# Designing a minibinder against a Nitrobacter carrier domain-containing protein

The target was a carrier domain-containing protein from Nitrobacter, or possibly one domain of it.

Target sequence: MKDASKSEVELASLILGYLCEAAPDQAASLTVDAKILDVIDSFSFVEMFGFIEAERGAAIDLSKAGPQDLETVQSFARFLSRI

Starting binder sequence: RRLSRRKARLMAFFLERFKDAFEGILRDDSPSARAMRRLMRRLMRFVREHPDDEGFEEVIERLLDELRRQAEGMSPEVRFLMELMERIIRRMLR

Here is the predicted structure of the unmutated complex.
């Protein structure tokens, strides 16, 4: 069943794991409050976006995004948990 | 000023998500909505077909500026989506 959505906590862990691998020099200081584009560049962010779509098995519907939904690990995870 | 093929594919991939999102919220037939749809198609075509053009950044910035102007009088959802797209794409050009 593909309807099993990931929780906000699970999504935050997935995103943090990605950021830790992409920026290992910052890994020890990363929390869910991290601003994603302060950690990785915009191309790496788009690659992460595609990785998350593959993990979800569905495209991320940006028409449901508000202005700050992609800003931090926590806000992005919360957004992803709602869609 | 110009993108490698890999970076151009990533930009086009991300722009396609915005194009789909705009199509989902631009349901009316106003002149501004039609202009935004046309500008999004032109933006995506340009990124896919001309990533090596010497004036690539200037064309993209001009198209983004026009999209922002069309969005200014539209719904909060359209304006927020435009702001998000512009923020990410402009970072990709730097």
């Amino acid at each position: 069943m593909k309807d099993a959505s990931k929780s906000e906590v699970e999504l935050a862990s997935l995103i943090l794991g990605y950021l830790c691998e992409a920026a290992p020099d910052q890994a020890a200081s990363l929390t869910v409050d991290a601003k994603i584009l302060d950690v990785i560049d915009s191309f790496s962010f788009v690659e992460m976006f595609g990785f998350i779509e593959a993990e979800r098995g569905a495209a991320i519907d940006l028409s449901k995004a508000g202005p700050q939904d992609l800003e931090t690990v926590q806000s992005f995870a919360r957004f992803l948990s709602r869609i | 000023r110009r993108l490698s093929r890999r970076k151009a594919r990533l930009m086009a991939f991300f722009l396609e998500r915005f194009k789909d999102a705009f199509e989902g919220i631009l349901r009316d037939d106003s002149p501004s909505a039609r202009a935004m749809r046309r500008l999004m198609r032109r933006l995506m075509r340009f990124v896919r077909e001309h990533p090596d053009d010497e004036g690539f950044e200037e064309v993209i910035e001009r198209l983004l500026d026009e999209l922002r102007r069309q969005a200014e009088g539209m719904s909060p959802e359209v304006r927020f989506l435009m702001e998000l797209m512009e923020r990410i794409i402009r970072r990709m050009l730097r």

All structures and binding effects described here were predicted by computation rather than measured.

## Binder helices 1 and 4 against the target

Trial 1 made R17→Y in binder helix 1, where the arginine lay against target F49 and formed a salt bridge with target E53. The variant seemed, in prediction, to bind far less strongly than the parent, meaning the best design so far. It could not be placed reliably on the target, so its contacts were unknown. Perhaps a large, rigid ring did not fit among the neighbours that accommodated a flexible arginine.

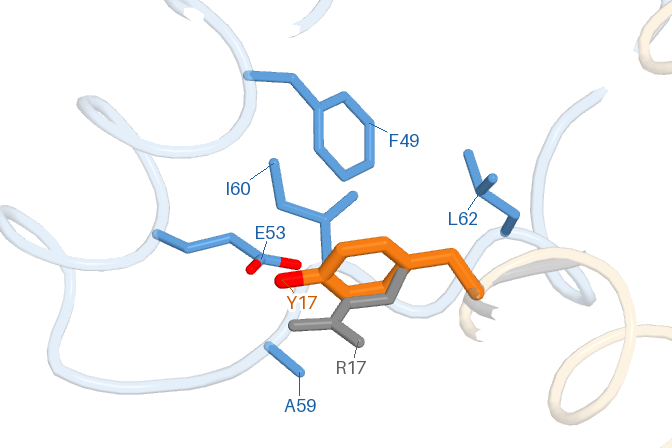
R17→Y overlaid on the parent's pose, with the old side chain in gray, the new one in orange and target residues, including F49, E53 and L62, in blue. These views use one predicted model apiece and draw its polar contacts as dashes; a bond that most other predictions lack is treated as absent in the text.

Trial 2 made M92→I in binder helix 4. The methionine touched target F43 and V46, and its backbone hydrogen-bonded to target S42. Predicted binding went sharply down relative to the parent, and no dependable complex emerged. Isoleucine is also hydrophobic, but it is shorter and branches next to the backbone, so it may have lacked the necessary reach.

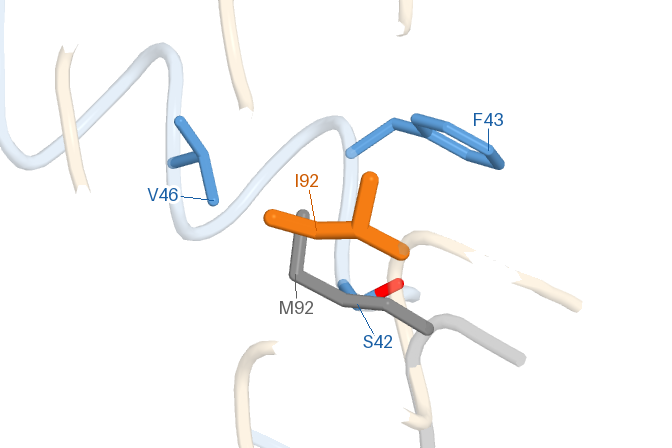
M92→I beside target S42, F43 and V46.

Trial 3 combined R17→Q/F18→D/R87→Y/I88→L. Binder R17 engaged target F49 and E53, F18 rested on target L62, R87 hydrogen-bonded to the backbone of target P67, and I88 grazed target L37, S42 and F45. Swapped into the parent, the set severely impaired predicted binding and left the binding mode uncertain. A charged aspartate facing a leucine was a plausible cause, though no mutation was isolated.

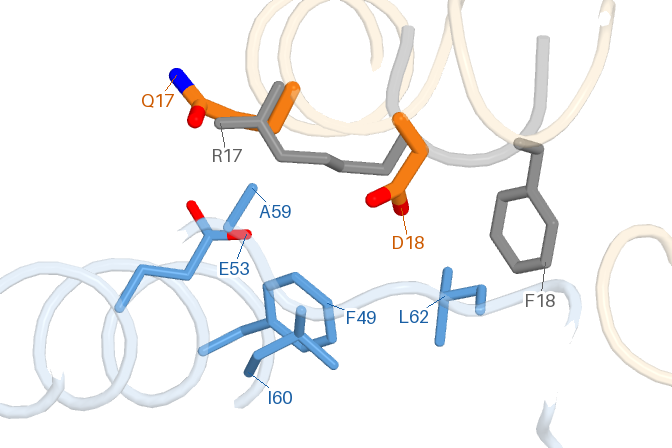
R17→Q/F18→D overlaid on the parent's pose, near target F49, E53 and L62.

Trial 4 made K7→Q, where the binder's lysine lay against target F43. Compared with the parent, the variant was predicted to bind tighter, and it became the new parent. The glutamine touched the same ring, so the contacts did not explain the gain. A neutral side chain may have been cheaper to shield from water beside a phenylalanine.

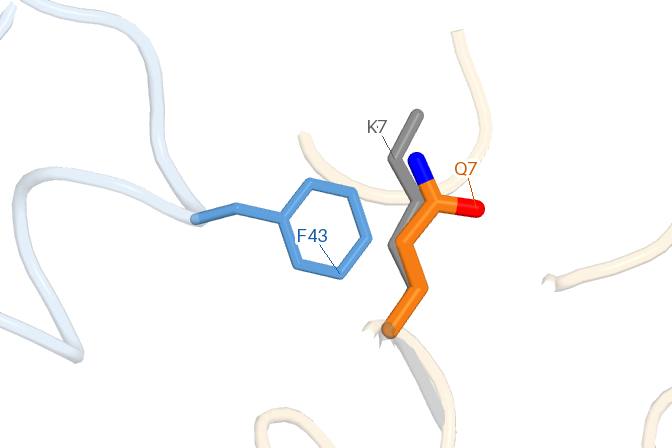
K7→Q beside target F43.

Trial 5 combined Q7→R/F14→Y/R17→G/L84→K. Binder Q7 touched target F43, F14 covered target F45, V46 and F49, R17 met target F49 and E53, and L84 sat on target L70. The prediction suggested that this variant bound much less strongly than the parent, and it offered no trustworthy arrangement of the two chains. Placing charges against hydrophobic residues and removing the side chain at position 17 could each have contributed.

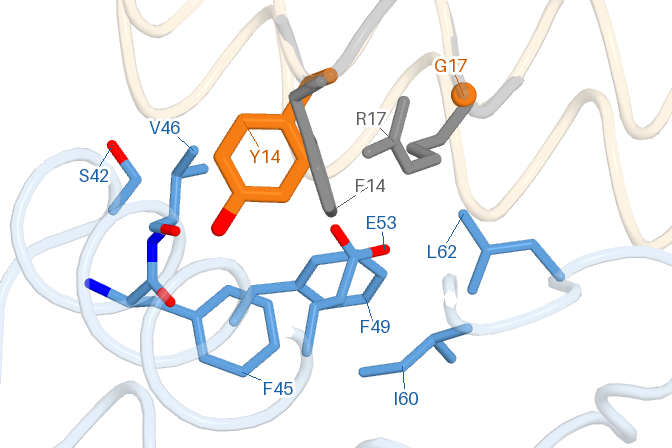
F14→Y/R17→G overlaid on the parent's pose, near target F45, V46, F49 and E53.

Trial 6 repeated R17→Y, now in the binder carrying Q7, where the arginine still contacted target F49 and E53. Computed binding fell steeply against the parent, again without a reliable complex. The glutamine, about three helical turns away, had presumably done nothing to alter the tyrosine's immediate surroundings.

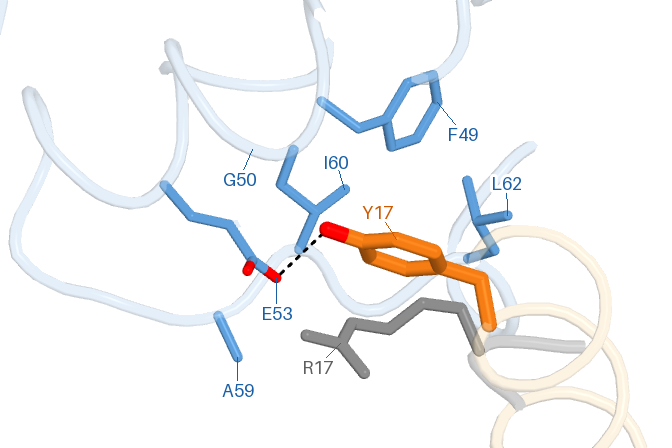
R17→Y among target F49, G50, E53 and L62.

## The edge near target L37 and S42, and the binder surface beyond

Trial 7 made R91→G near the end of binder helix 4, where the arginine leaned on target L37 and hydrogen-bonded to its backbone. Introduced into the parent, the mutation boosted predicted binding and was carried forward. The glycine only brushed target S42, but contacts shifted elsewhere. Binder I88 took over the backbone hydrogen bond to target S42 from binder M92 and settled against target F45, while binder I25 reached target S63. Removing a bulky side chain at the edge may have let both helices seat more snugly.

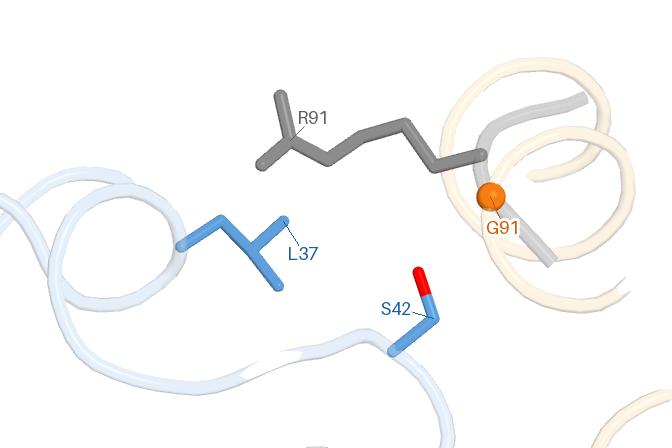
R91→G beside target L37 and S42.

Trial 8 made R2→P in the binder's N-terminal loop, at a residue with no lasting target contact. Variant and parent were predicted to bind about equally, so the parent was retained. The proline also stayed clear of the target, and a terminal loop could probably absorb its backbone restriction.

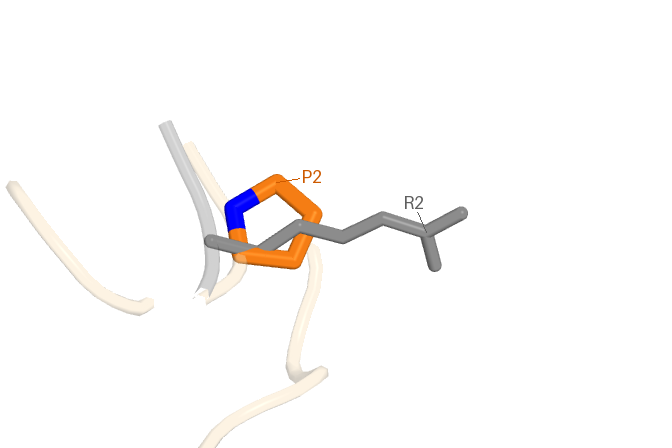
R2→P, with no target residue near enough to show.

Trial 9 made R68→G in binder helix 3, where the arginine did not consistently touch the target. The modelled variant seemed to bind about as strongly as the parent and was not kept. The glycine made no steady contact either, and any loosening of this helix apparently did not reach the interface.

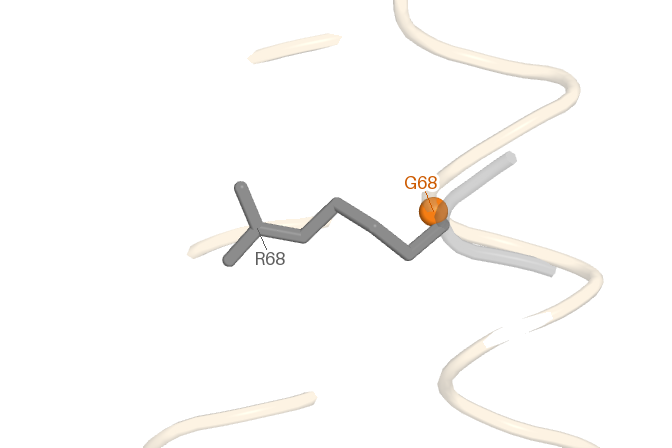
R68→G, with no target residue within drawing range.

## Contacts with target L62 and the glutamates

Trial 10 made L81→A in binder helix 4, where the leucine pressed against target L62. Predicted binding went down relative to the parent. The alanine no longer reached the target, and a salt bridge that the parent by then made between binder R87 and target E71 also disappeared. The likeliest cost was the gap left where two hydrophobic side chains had met.

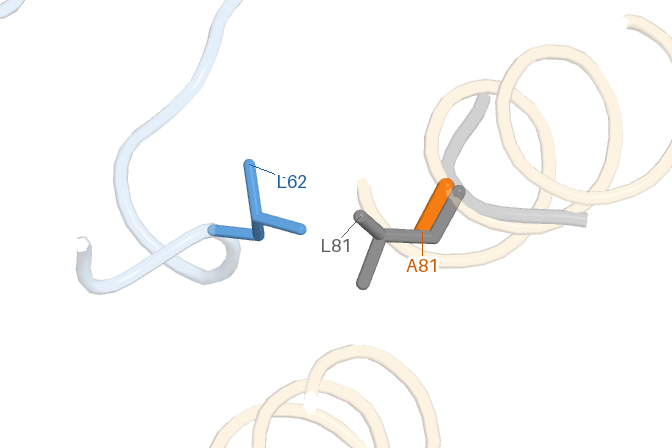
L81→A beside target L62.

Trial 11 made R6→M early in binder helix 1, where the arginine formed a salt bridge with target E47. Placed in the parent, the mutation greatly weakened computed binding. The methionine found no stable partner on the target. It retains much of arginine's length but none of its charge, which suggested that the charge pairing was what mattered here.

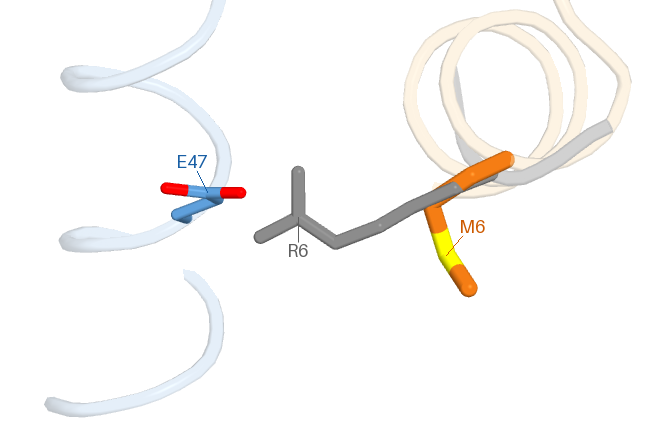
R6→M beside target E47.

Trial 12 made R87→L, where the binder's arginine lay on target L37 and paired with target E71. Set against the parent, the variant was expected to bind about the same, and it was not adopted. The leucine kept the contact with target L37 without the salt bridge. Either that bridge contributed little, as is common for exposed charge pairs, or hydrophobic contact made up for it.

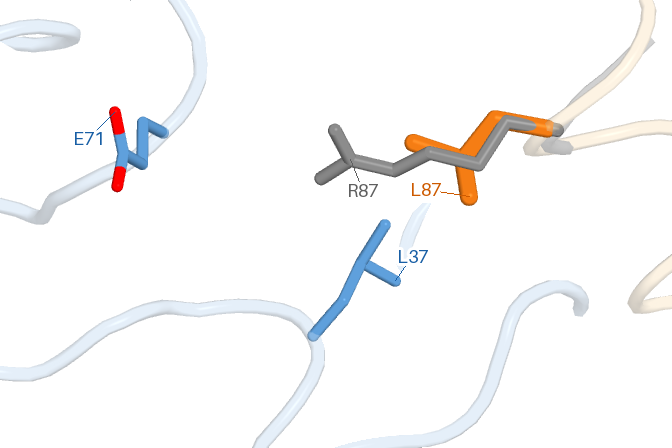
R87→L near target L37 and E71.

## The target surface from F43 to A65

Trial 13 made R17→H, replacing the binder arginine that met target F49 and E53. In prediction, the variant appeared to bind about as strongly as the parent, which stayed unchanged. The histidine touched target F49, E53 and L62 and hydrogen-bonded to the glutamate. A compact polar ring could apparently stand in for the arginine, so a salt bridge did not seem essential here.

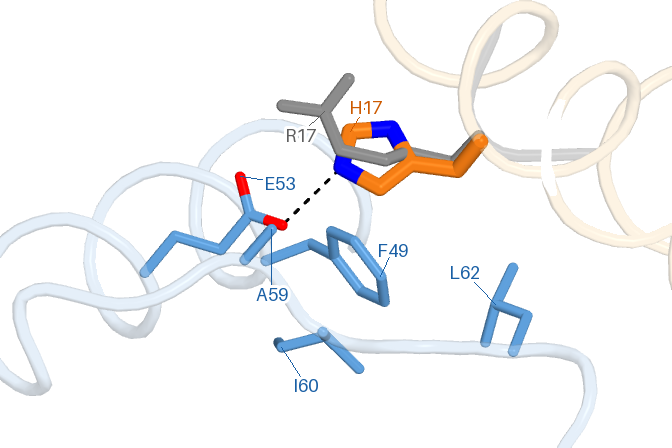
R17→H among target F49, E53 and L62.

Trial 14 combined L3→H/L10→M/L81→I/R87→F. Binder L3 skimmed target F43, L10 sat on target F43, V46 and E47, L81 touched target L62, and R87 engaged target L37 and E71. Predicted binding dropped far below the parent's. Binder M10 and I81 kept their predecessors' partners, H3 had none, and F87 kept only target L37. Binder F13 also lost touch with target F49. These modest shifts did not explain so large a fall, although several small mismatches in shape may have added up.

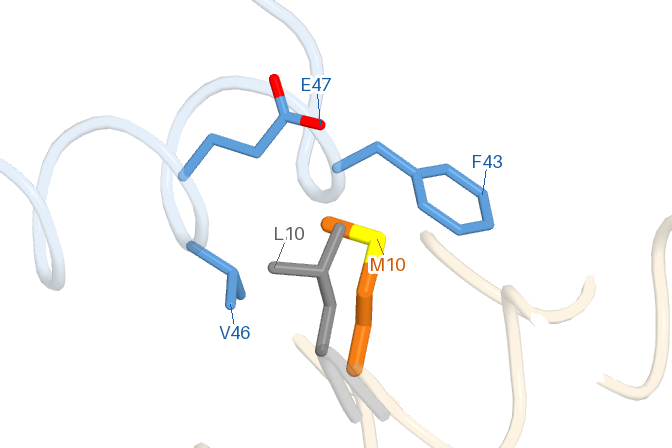
L10→M beside target F43, V46 and E47.

Trial 15 combined R6→E/Q7→M/F14→L/R17→Q along binder helix 1. R6 paired with target E47, Q7 touched target F43, F14 covered target F45, V46 and F49, and R17 met target F49 and E53. Swapped into the parent, these mutations badly impaired modelled binding, and the binder's position on the target became uncertain. Repulsion between binder E6 and target E47 would fit the lesson of R6→M, but the other mutations may have shared the blame.

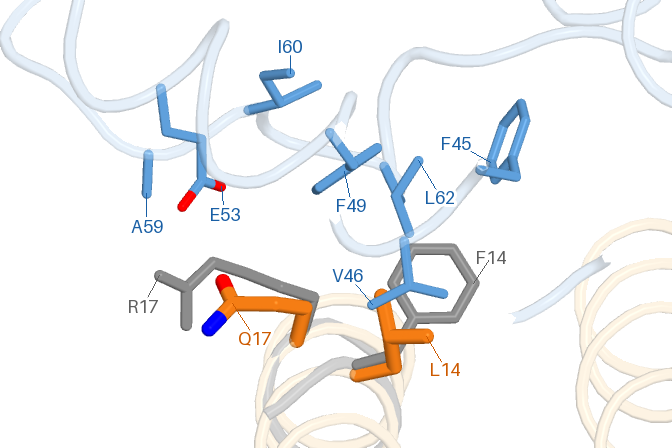
F14→L/R17→Q overlaid on the parent's pose, near target F45, V46, F49 and E53.

Trial 16 made F13→I, where the binder's ring spanned target V46, F49, G50 and E53. Compared with the parent, the variant was predicted to bind far more weakly. The isoleucine held none of those contacts. A glycine such as target G50 leaves a shallow hollow on a helix, which a flat ring can cover and a shorter, branched side chain probably could not reach.

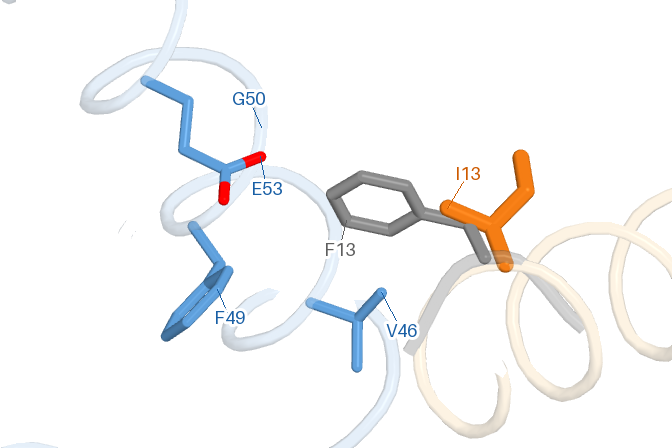
F13→I facing target V46, F49, G50 and E53.

Trial 17 made L10→F, where the binder's leucine nestled among target F43, V46 and E47. The computed variant seemed to bind much less strongly than the parent. The phenylalanine kept target F43 and E47 but missed V46, and binder R87 lost its bridge to target E71. The ring may have been too large for the niche, nudging the binder out of position.

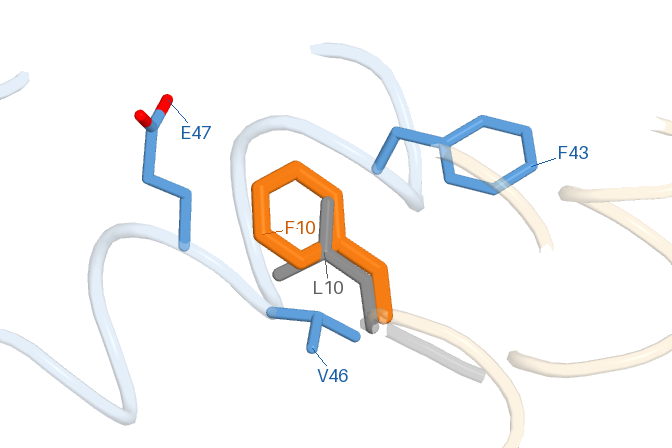
L10→F beside target F43, V46 and E47.

Trial 18 combined F14→G/R17→Y/G24→K/E77→K. Binder F14 covered target F45, V46 and F49, and R17 met target F49 and E53, whereas binder G24 and E77 had no persistent target contacts. Predicted binding went up relative to the parent, and all four mutations were kept.

Binder Y17 lay against target F49, E53 and L62 and hydrogen-bonded to the glutamate. Binder K24 touched target S63 and formed a salt bridge with target D61, while binder K77 hydrogen-bonded to the backbone of target S63 and A65. In exchange, binder G14 only grazed target V46, binder L10 lost that valine, and binder F13 lost target F49.

R17→Y alone had twice been very damaging in prediction. Removing the ring at binder position 14, one helical turn away, may have made room for the tyrosine, or the lysines may have compensated for it. No variant separated these possibilities.

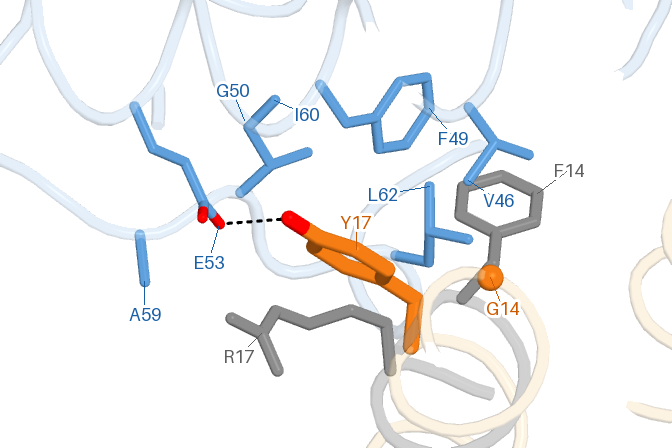
F14→G/R17→Y facing target V46, F49, E53 and L62.

## The interface as a whole

The best design carried K7→Q/F14→G/R17→Y/G24→K/E77→K/R91→G and was predicted to bind far more strongly than the starting binder, with a confidently modelled interface.

Final binder sequence: RRLSRRQARLMAFGLEYFKDAFEKILRDDSPSARAMRRLMRRLMRFVREHPDDEGFEEVIERLLDELRRQAEGMSPKVRFLMELMERIIRGMLR

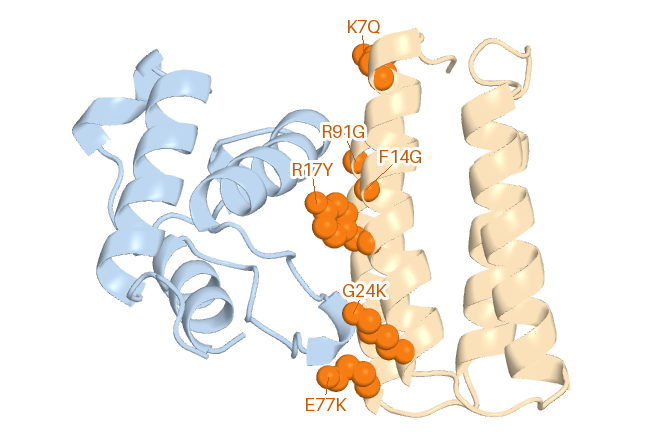
The whole final complex, with the target in pale blue, the binder in pale orange and side chains that differ from the start as orange spheres.

Along binder helix 1, the predictions favored a positive charge at position 6 opposite target E47, glutamine over lysine at 7 beside target F43, a leucine-sized residue at 10, and an aromatic ring at 13 over target V46 and G50. Position 17 suited a side chain able both to lie on target F49 and to bond with target E53. Arginine or histidine served alongside binder F14, whereas tyrosine was favored only together with binder G14, K24 and K77, whose lysines engaged target D61 to A65.

On binder helix 4, the predictions favored leucine at 81 against target L62, methionine at 92 against target F43 and V46, and glycine over arginine at 91. Position 87 accepted either arginine or leucine. The predictions argued against removing the charge at 6, enlarging 10, shrinking 13 or 81, putting a branched isoleucine at 92, and introducing tyrosine at 17 on its own.